# Side-chain swaps in a minibinder against a bacterial CoA-binding protein

The target is a bacterial CoA-binding protein.

Target sequence: MVDSPLPGWKNPDSAAIEAILRDTKVVAVVGLSADPDRPSFRVASFLLQQGFDIIPINPGQKEILGRTCYPDLPSVGRPIDLVDIFRKGEATPPIVSEALALGVKYIWLQEGVVSEESYALAAKAGRPIVMDRCLLKEYSRLGR

Starting binder: SALRRKIRDHEDFLDSLLRFIEFKRAALAAGITGDQPAPPPSSPDSEGDDGYIRYSEESLAFDIELYARQSRELARLRRELAAQ

This is the structural model for those sequences.
């Protein structure tokens, strides 16, 4: 067995990511901004126009992209398939814990966002987690 | 109507995507590459978006191709609306 220096985590392979995306309809976007200059807005607006049901999570707003905005995941009050997180890595573990407690199927940390603690939480709960990937880019690869 | 809302969703996305194309062109012209933290928020509504912007020729080319594809889809949707 060849062992190379790897991080303490590994993303699902392409087939598994495709399966996650095909099984996803309701996406809660944590850290979604109403500012079109922000990465969260670009990704959320893409997903919305592709037909996803987008739930903005931002304590400072009541509505983003024409959707009711909630201050946190527990306040949403309905099932969420995937939580897409635009927070720095060290801020993600408590958000991931909340998502797992709510029974969310999939955890997604966007480009540049990595947290080994969040990875371990998802692994312990038996839930897939994707890190350092753009949901928009991965979905676009499906020919969408 | 549902079609009008779909058109607005496409318009919102294309407006944002065009801004990112412009950011990437300016950054690459200035020699900035790689994953960079998004600029500090200038307003409270931007707080909490810790997203990164990936600056590379490949990333720019991806956005340009996506813009062209989604612009064609928007044109198709607008023709569909006009036919109603």
């Amino acid at each position: 067995m060849v062992d190379s220096p790897l991080p303490g985590w590994k993303n699902p392979d392409s087939a598994a990511i495709e399966a996650i995306l095909r099984d996803t309809k309701v996406v809660a976007v944590v850290g979604l901004s109403a500012d079109p200059d922000r990465p969260s807005f670009r990704v959320a607006s893409f997903l919305l126009q592709q037909g996803f049901d987008i739930i903005p999570i931002n304590p400072g707003q009541k509505e983003i992209l024409g959707r009711t905005c909630y201050p946190d995941l527990p306040s949403v009050g309905r099932p969420i398939d995937l939580v897409d997180i635009f927070r720095k890595g060290e801020a993600t573990p408590p958000i991931v814990s909340e998502a797992l407690a709510l029974g969310v199927k999939y955890i997604w940390l966007q480009e540049g966002v990595v947290s080994e603690e969040s990875y371990a939480l998802a692994a312990k709960a038996g839930r897939p987690i994707v890190m350092d990937r753009c949901l928009l880019k991965e979905y676009s690869r499906l020919g969408r | 109507s549902a079609l009008r809302r779909k058109i607005r969703d496409h318009e919102d996305f294309l407006d944002s995507l065009l801004r990112f194309i412009e950011f990437k062109r300016a950054a690459l012209a200035a020699g900035i590459t790689g994953d960079q933290p998004a600029p500090p928020p200038s307003s409270p509504d931007s707080e909490g978006d810790d997203g990164y912007i990936r600056y590379s020729e490949e990333s720019l080319a991806f956005d340009i191709e996506l813009y062209a594809r989604q612009s064609r889809e928007l044109a198709r949707l607008r023709r569909e609306l006009a036919a109603q």

Structures here are computed rather than measured, as is each verdict on whether a swap strengthens, weakens or preserves binding.

1. The first mutant changes the binder's arginine 54 to glutamine, on the second strand, where it forms salt bridges with the target's Glu111 and Asp132. Predicted affinity stays about the same. Gln54 hydrogen-bonds to the target's Lys137 instead, perhaps offsetting the lost bridges. The starting binder remains the working design.

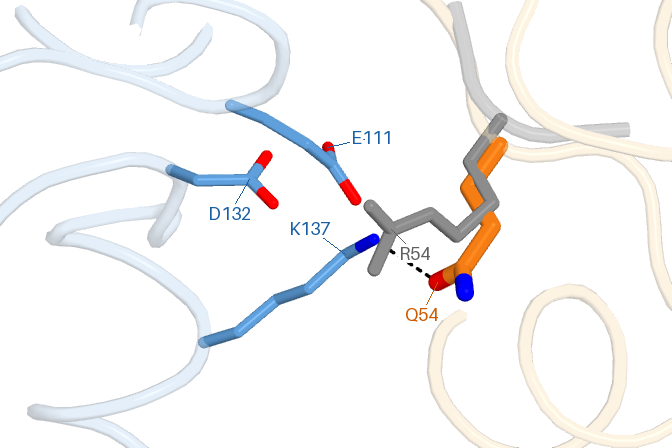
Arginine 54 to glutamine near target Glu111, Asp132 and Lys137, with the old side chain gray, the new one orange and target residues blue. Each close-up shows one of several predicted models, with close polar atoms joined by dashes; the text goes by what most predictions agree on, which may be fewer bonds.

2. Aspartate 12 to leucine alters a first-helix residue resting against the target's Leu65. Computed affinity turns out higher, and this mutant becomes the working design. Leu12 only grazes the target's Phe41, Ser45 and Leu65, so the gain may come from removing a charge beside a largely nonpolar patch.

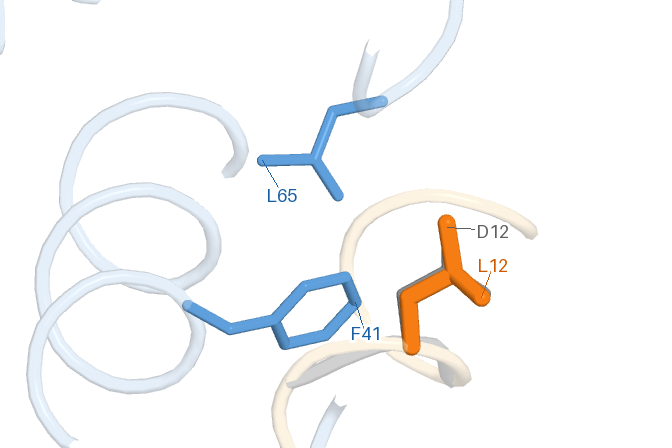
Aspartate 12 to leucine, with target Phe41 and Leu65.

3. The binder is changed by aspartate 15 to glutamate, phenylalanine 20 to aspartate, aspartate 49 to phenylalanine and glycine 51 to isoleucine. Its Phe20 lies across the target's Asp37, Arg38, Pro39 and Arg42, while its loop residue Asp49 hydrogen-bonds to Arg38 and Ser40; the other two make little contact. What follows for predicted binding is severe impairment. Asp20 retains only Arg42, as a salt bridge, and Phe49 lies against the target's Gly31 to Ser33. Losing both the broad ring contact and the hydrogen bonds is a likely cause.

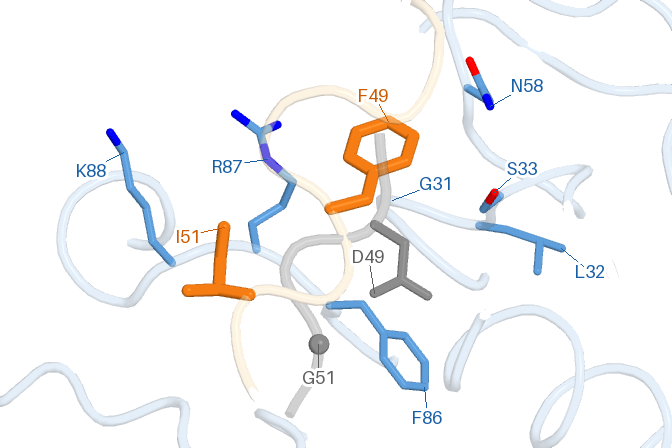
Aspartate 49 to phenylalanine and glycine 51 to isoleucine, with target Gly31 to Ser33, Asn58 and Phe86 to Lys88.

4. Serine 59 to lysine replaces a second-helix residue that brushes the target's Lys137. The model suggests that this leaves affinity lower. The two lysines now sit close together and probably repel each other.

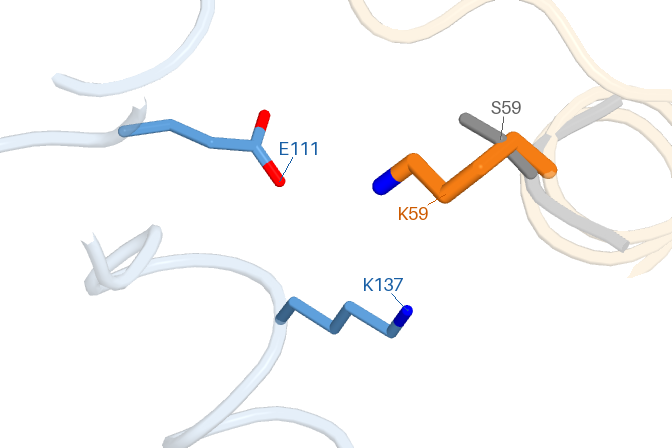
Serine 59 to lysine, with target Glu111 and Lys137.

5. This mutant combines aspartate 15 to isoleucine, serine 16 to tyrosine, glycine 51 to aspartate and phenylalanine 62 to glutamate. The binder's Ser16 hydrogen-bonds to the backbone of target Pro36, and its Phe62 covers Leu136, Lys137 and Ser140. Predicted affinity goes down. Asp51 gains a salt bridge with the target's Arg38, and Glu62 with Lys137 and Arg141. These apparently cannot make up for changes such as the lost serine hydrogen bond and aromatic packing.

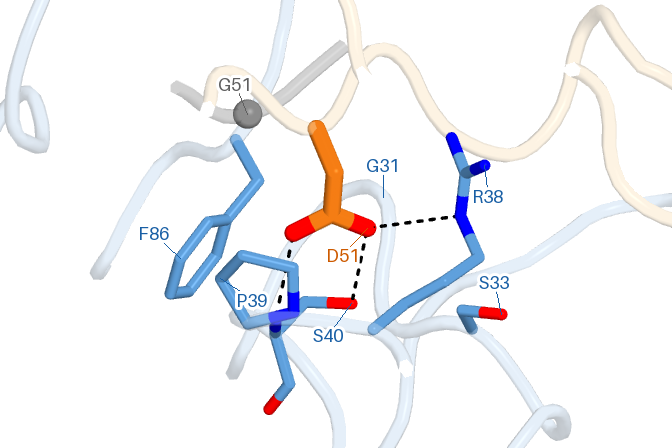
Glycine 51 to aspartate, with target Arg38, Pro39 and Ser40.

6. Serine 46 to alanine affects a loop residue with no lasting target contact. Modelled affinity turns out essentially unchanged, and the swap is not kept. Ala46 only skims the target's Ser33 and Asp35, suggesting that the hydroxyl contributes little.

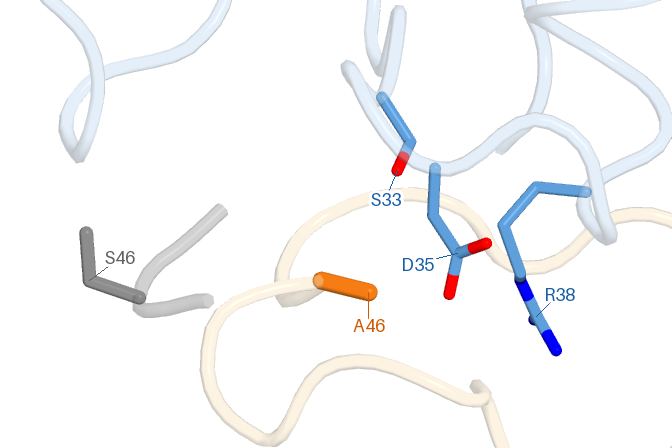
Serine 46 to alanine, with target Ser33, Asp35 and Arg38, the old binder laid onto the new pose.

7. The binder is changed by histidine 10 to phenylalanine, glutamate 47 to tyrosine, glycine 48 to alanine and tyrosine 52 to phenylalanine. Its His10 hydrogen-bonds to target Gln49, Glu47 pairs with Arg87, Gly48 makes glancing contacts and Tyr52 rests on Gly112. The computed result is no net effect, so the working design stands. Tyr47 spreads over the target's Val30, Gly31, Asn58, Pro59 and Arg87, possibly compensating for the lost salt bridge and histidine hydrogen bond.

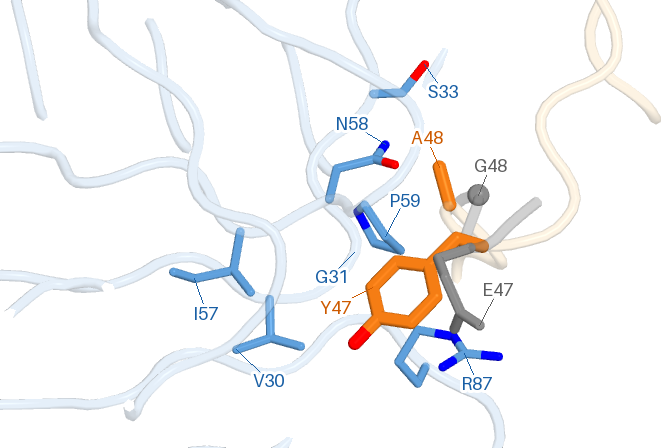
Glutamate 47 to tyrosine and glycine 48 to alanine, with target Val30, Gly31, Ser33, Asn58, Pro59 and Arg87.

8. Glycine 48 to glutamate adds a side chain where the loop passes the target's Gly31, Phe86 and Arg87. This appears to leave predicted affinity lower. Glu48 hydrogen-bonds to target Ser33, but the binder's Phe20 loses contact with Asp37 and Arg38. Since alanine was tolerated in mutant 7, size or charge may be the difficulty.

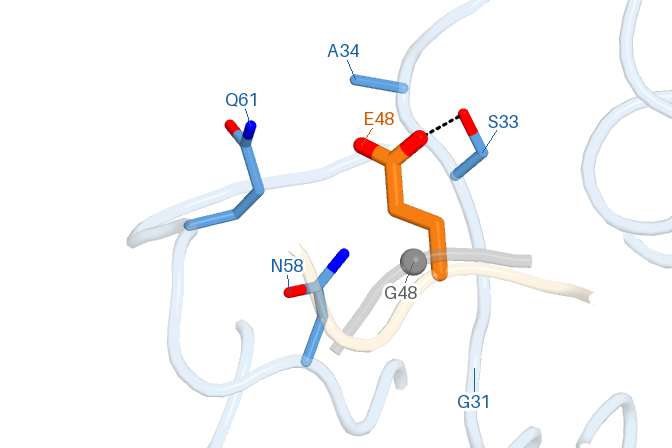
Glycine 48 to glutamate, with target Gly31, Ser33 and Asn58.

9. Phenylalanine 20 to aspartate returns, alongside proline 40 to tryptophan, aspartate 45 to tyrosine and aspartate 49 to glutamate. Besides the Phe20 and Asp49 contacts, this involves the binder's Pro40, which grazes target Arg38, and Asp45, which hydrogen-bonds to Gln61. Predicted affinity falls sharply. The binder shifts on the target, and Glu49 makes none of the aspartate's hydrogen bonds. Charge alone seems insufficient there, although the other swaps may share the blame.

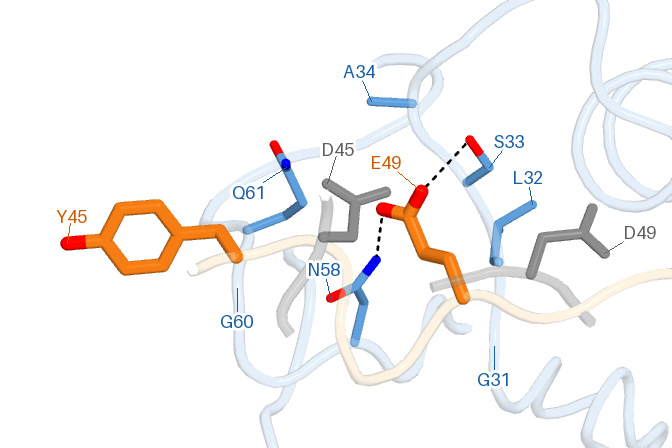
Aspartate 49 to glutamate and aspartate 45 to tyrosine, with target Gly31, Leu32, Asn58 and Gln61.

10. The swaps are phenylalanine 20 to leucine, glutamate 47 to glutamine, aspartate 50 to arginine and tyrosine 52 to arginine. The binder's Asp50, like Glu47, pairs with target Arg87, and it also hydrogen-bonds to the backbone of Lys88. Computed affinity turns out lower. Leu20 reaches only the target's Arg42, and Arg50 keeps just a backbone hydrogen bond to Phe86. Removing acids and adding arginines plausibly suits this basic patch poorly.

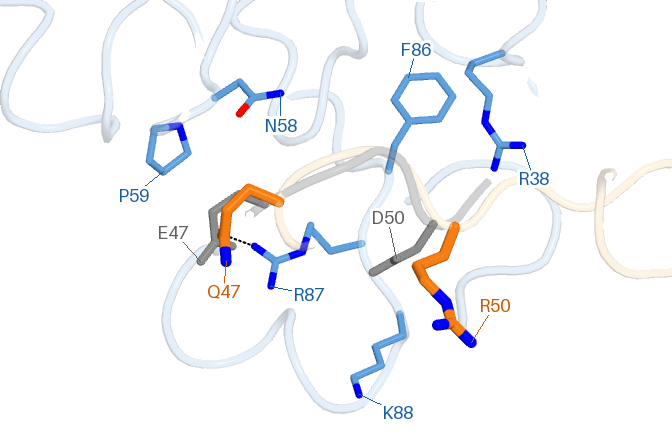
Aspartate 50 to arginine and glutamate 47 to glutamine, with target Pro59, Phe86, Arg87 and Lys88.

11. The binder is changed by phenylalanine 13 to tyrosine, tyrosine 52 to leucine, serine 59 to valine and phenylalanine 62 to leucine. Its Phe13, on the first helix, nestles among the target's Arg42, Ser45, Phe46, Gln49 and Leu136, the last shared with Phe62. What follows is a large predicted impairment. Tyr13 and Leu52 keep their partners, while Val59 and Leu62 have no steady ones. Lost packing at position 62 may contribute, as may burial of the new tyrosine hydroxyl.

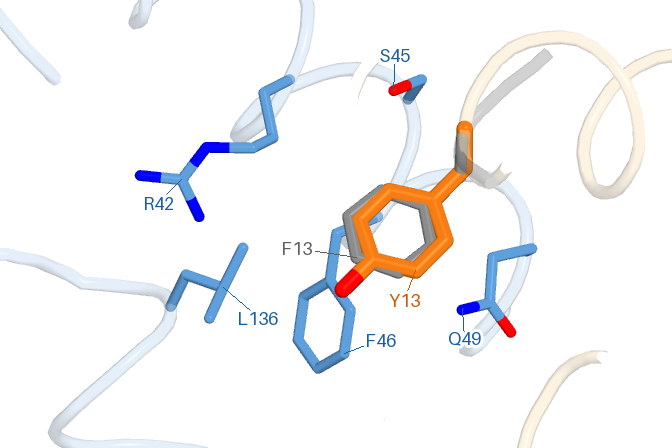
Phenylalanine 13 to tyrosine, with target Arg42, Ser45, Phe46, Gln49 and Leu136.

12. Aspartate 50 to glutamate lengthens the acid that holds the target's Phe86 to Lys88. It would seem from the model that this leaves affinity lower. Glu50 still touches Arg87 and Lys88, but the salt bridge and hydrogen bonds are gone. The site probably requires aspartate's shorter reach.

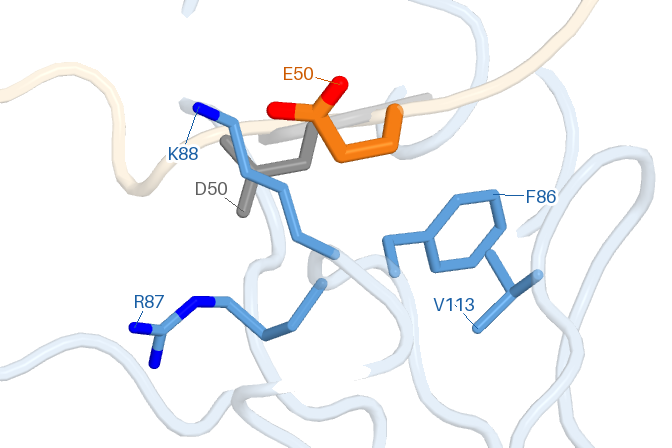
Aspartate 50 to glutamate, with target Phe86, Arg87 and Lys88.

13. Phenylalanine 13 to leucine removes the ring lying between the target's Arg42 to Gln49 helix and Leu136. Predicted affinity goes down. Leu13 contacts only target Phe46, and is presumably too small to fill the site.

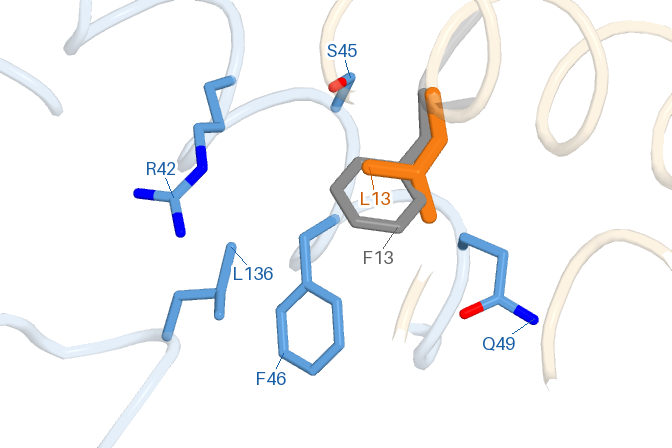
Phenylalanine 13 to leucine, with target Arg42, Ser45, Phe46, Gln49 and Leu136.

14. This mutant carries arginine 19 to lysine, serine 42 to tyrosine, aspartate 45 to phenylalanine and aspartate 49 to alanine. The binder's Arg19 pairs with target Asp37, its Ser42 brushes Asp35, and both aspartates supply loop hydrogen bonds. Modelled affinity turns out far lower. Lys19 keeps the salt bridge, but the binder shifts, with Phe45 against the target's Phe86 to Lys88 and Ala49 scarcely engaged. As in mutants 3 and 9, losing Asp49 may unseat the loop.

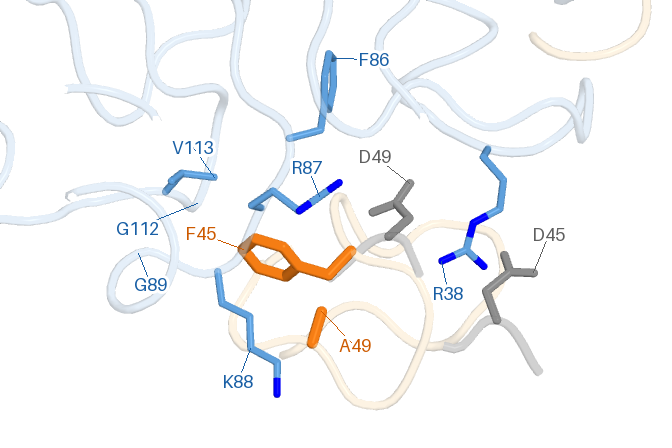
Aspartate 45 to phenylalanine and aspartate 49 to alanine, with target Arg38 and Phe86 to Lys88, the old binder laid onto the new pose.

15. The binder is changed by lysine 6 to leucine, leucine 17 to glutamate, arginine 19 to asparagine and phenylalanine 62 to leucine. Its Lys6 and Leu17 lightly touch the target's Gln49 and Arg42, respectively. The expected consequence for binding is impairment. Glu17 gains a salt bridge to Arg42, but Asn19 offers target Asp37 only a hydrogen bond, and Leu62 retains only Lys137. The losses plausibly outweigh the gain.

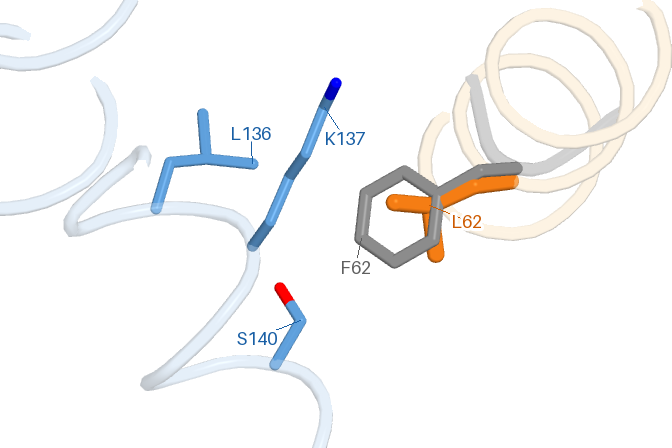
Phenylalanine 62 to leucine, with target Leu136, Lys137 and Ser140.

16. Lysine 6 to valine shortens a first-helix residue that just reaches the target's Gln49. This appears to leave computed affinity lower. Val6 has no steady contact, and so small a loss hardly explains the result; valine's poor fit to helices may matter.

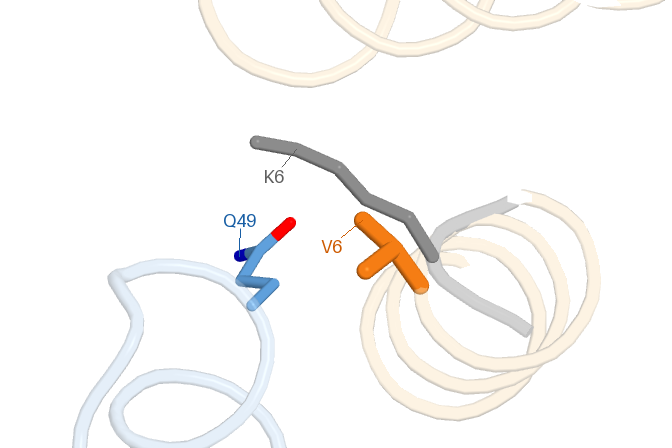
Lysine 6 to valine, with target Gln49.

17. The swaps are leucine 17 to asparagine, serine 46 to alanine, glutamate 47 to proline and serine 59 to aspartate. On the target, the old residues offer light contact with Arg42, nothing steady, a salt bridge with Arg87 and light contact with Lys137, respectively. Predicted affinity goes up, and all four swaps enter the working design. Asn17 hydrogen-bonds to target Arg42, Pro47 rests against Pro59, and Asp59 pairs with Lys137 despite the nearby Glu111. That pairing fits the penalty for lysine in mutant 4, but no single swap can take the credit.

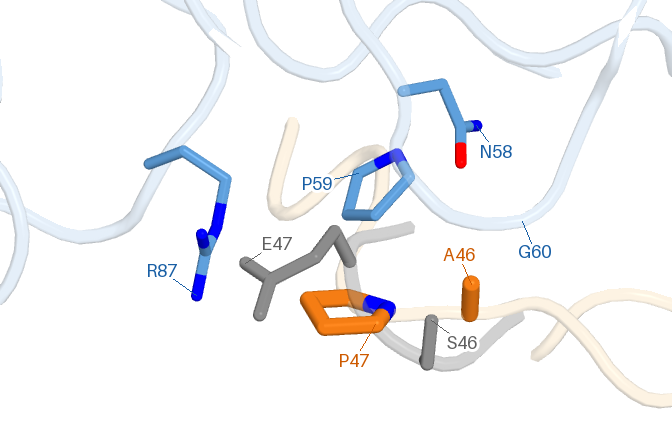
Glutamate 47 to proline and serine 46 to alanine, with target Asn58, Pro59 and Arg87.

18. Histidine 10 to asparagine replaces a first-helix residue that hydrogen-bonds to the target's Gln49. Computed affinity turns out about the same, and the histidine stays. Asn10 touches Gln49 without the hydrogen bond, which therefore seems dispensable, as mutant 7 also suggests.

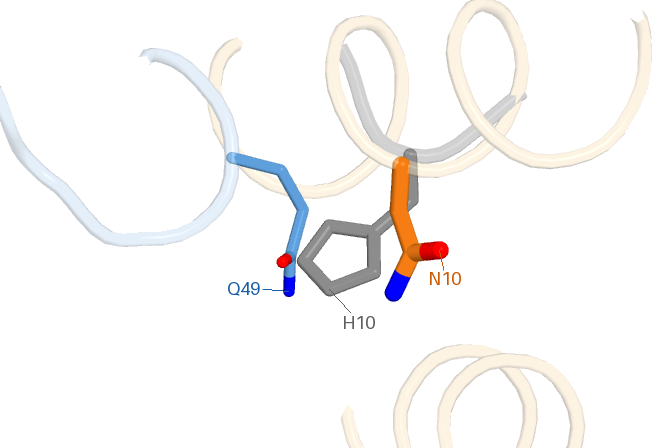
Histidine 10 to asparagine, with target Gln49.

19. The binder is changed by phenylalanine 13 to asparagine, proline 39 to tyrosine, aspartate 50 to alanine and glycine 51 to tyrosine. Its Phe13 contacts the target's Ser45, Phe46 and Leu136, its Pro39 backbone hydrogen-bonds to Arg38, Asp50 pairs with Arg87, and Gly51 makes little contact. What follows for predicted binding is severe impairment. Asn13 hydrogen-bonds to target Arg42 and Ser45 but loses Leu136, Tyr39 disengages, and Ala50 forms no salt bridge. Positions 13 and 50, each sensitive alone, are likely contributors.

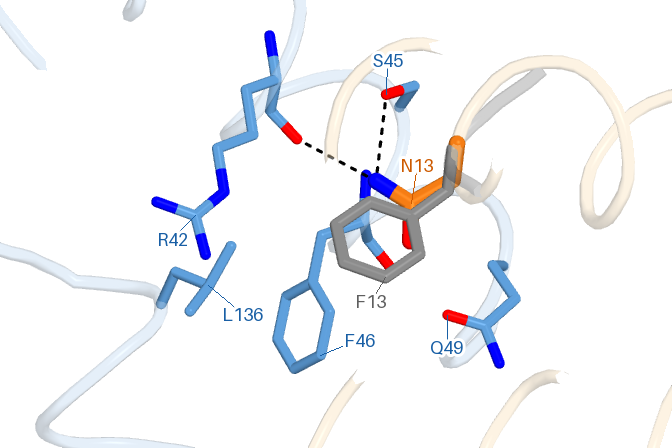
Phenylalanine 13 to asparagine, with target Arg42, Ser45, Phe46, Gln49 and Leu136.

The best design overall is mutant 17, which carries Leu12, Asn17, Ala46, Pro47 and Asp59. It is predicted to bind far better than the starting binder, with a confidently modelled interface.

Final binder: SALRRKIRDHELFLDSNLRFIEFKRAALAAGITGDQPAPPPSSPDAPGDDGYIRYSEEDLAFDIELYARQSRELARLRRELAAQ

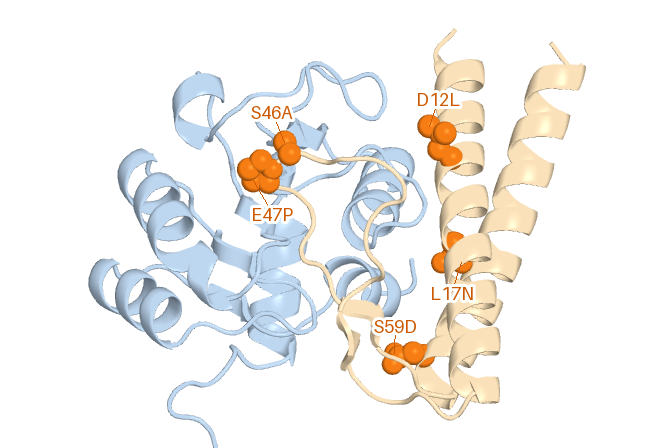
The final complex, with the target pale blue, the binder pale orange and side chains that differ from the start as orange spheres.

The predictions favor phenylalanine at binder position 13, against the target's Phe46 and Leu136, and aspartate at 50, beside Arg87 and Lys88; even conservative single swaps at either lower computed affinity. They also favor Phe20 across the target's Asp37 to Arg42, Phe62 over Leu136 and Lys137, and Asp49 hydrogen-bonded to Arg38 and Ser40, although this evidence comes only from combined swaps. Around these anchors, leucine is preferred to aspartate at binder position 12, and the best design offers a polar partner to target Arg42 from position 17 and an acid to Lys137 from 59. Binder positions 10, 46, 47 and 54 appear more forgiving. The predictions argue against shrinking the aromatic anchors, lengthening or removing the acids at 49 and 50, placing positive charge beside the target's Lys137 or Arg87, and introducing glutamate at binder position 48 or valine at 6.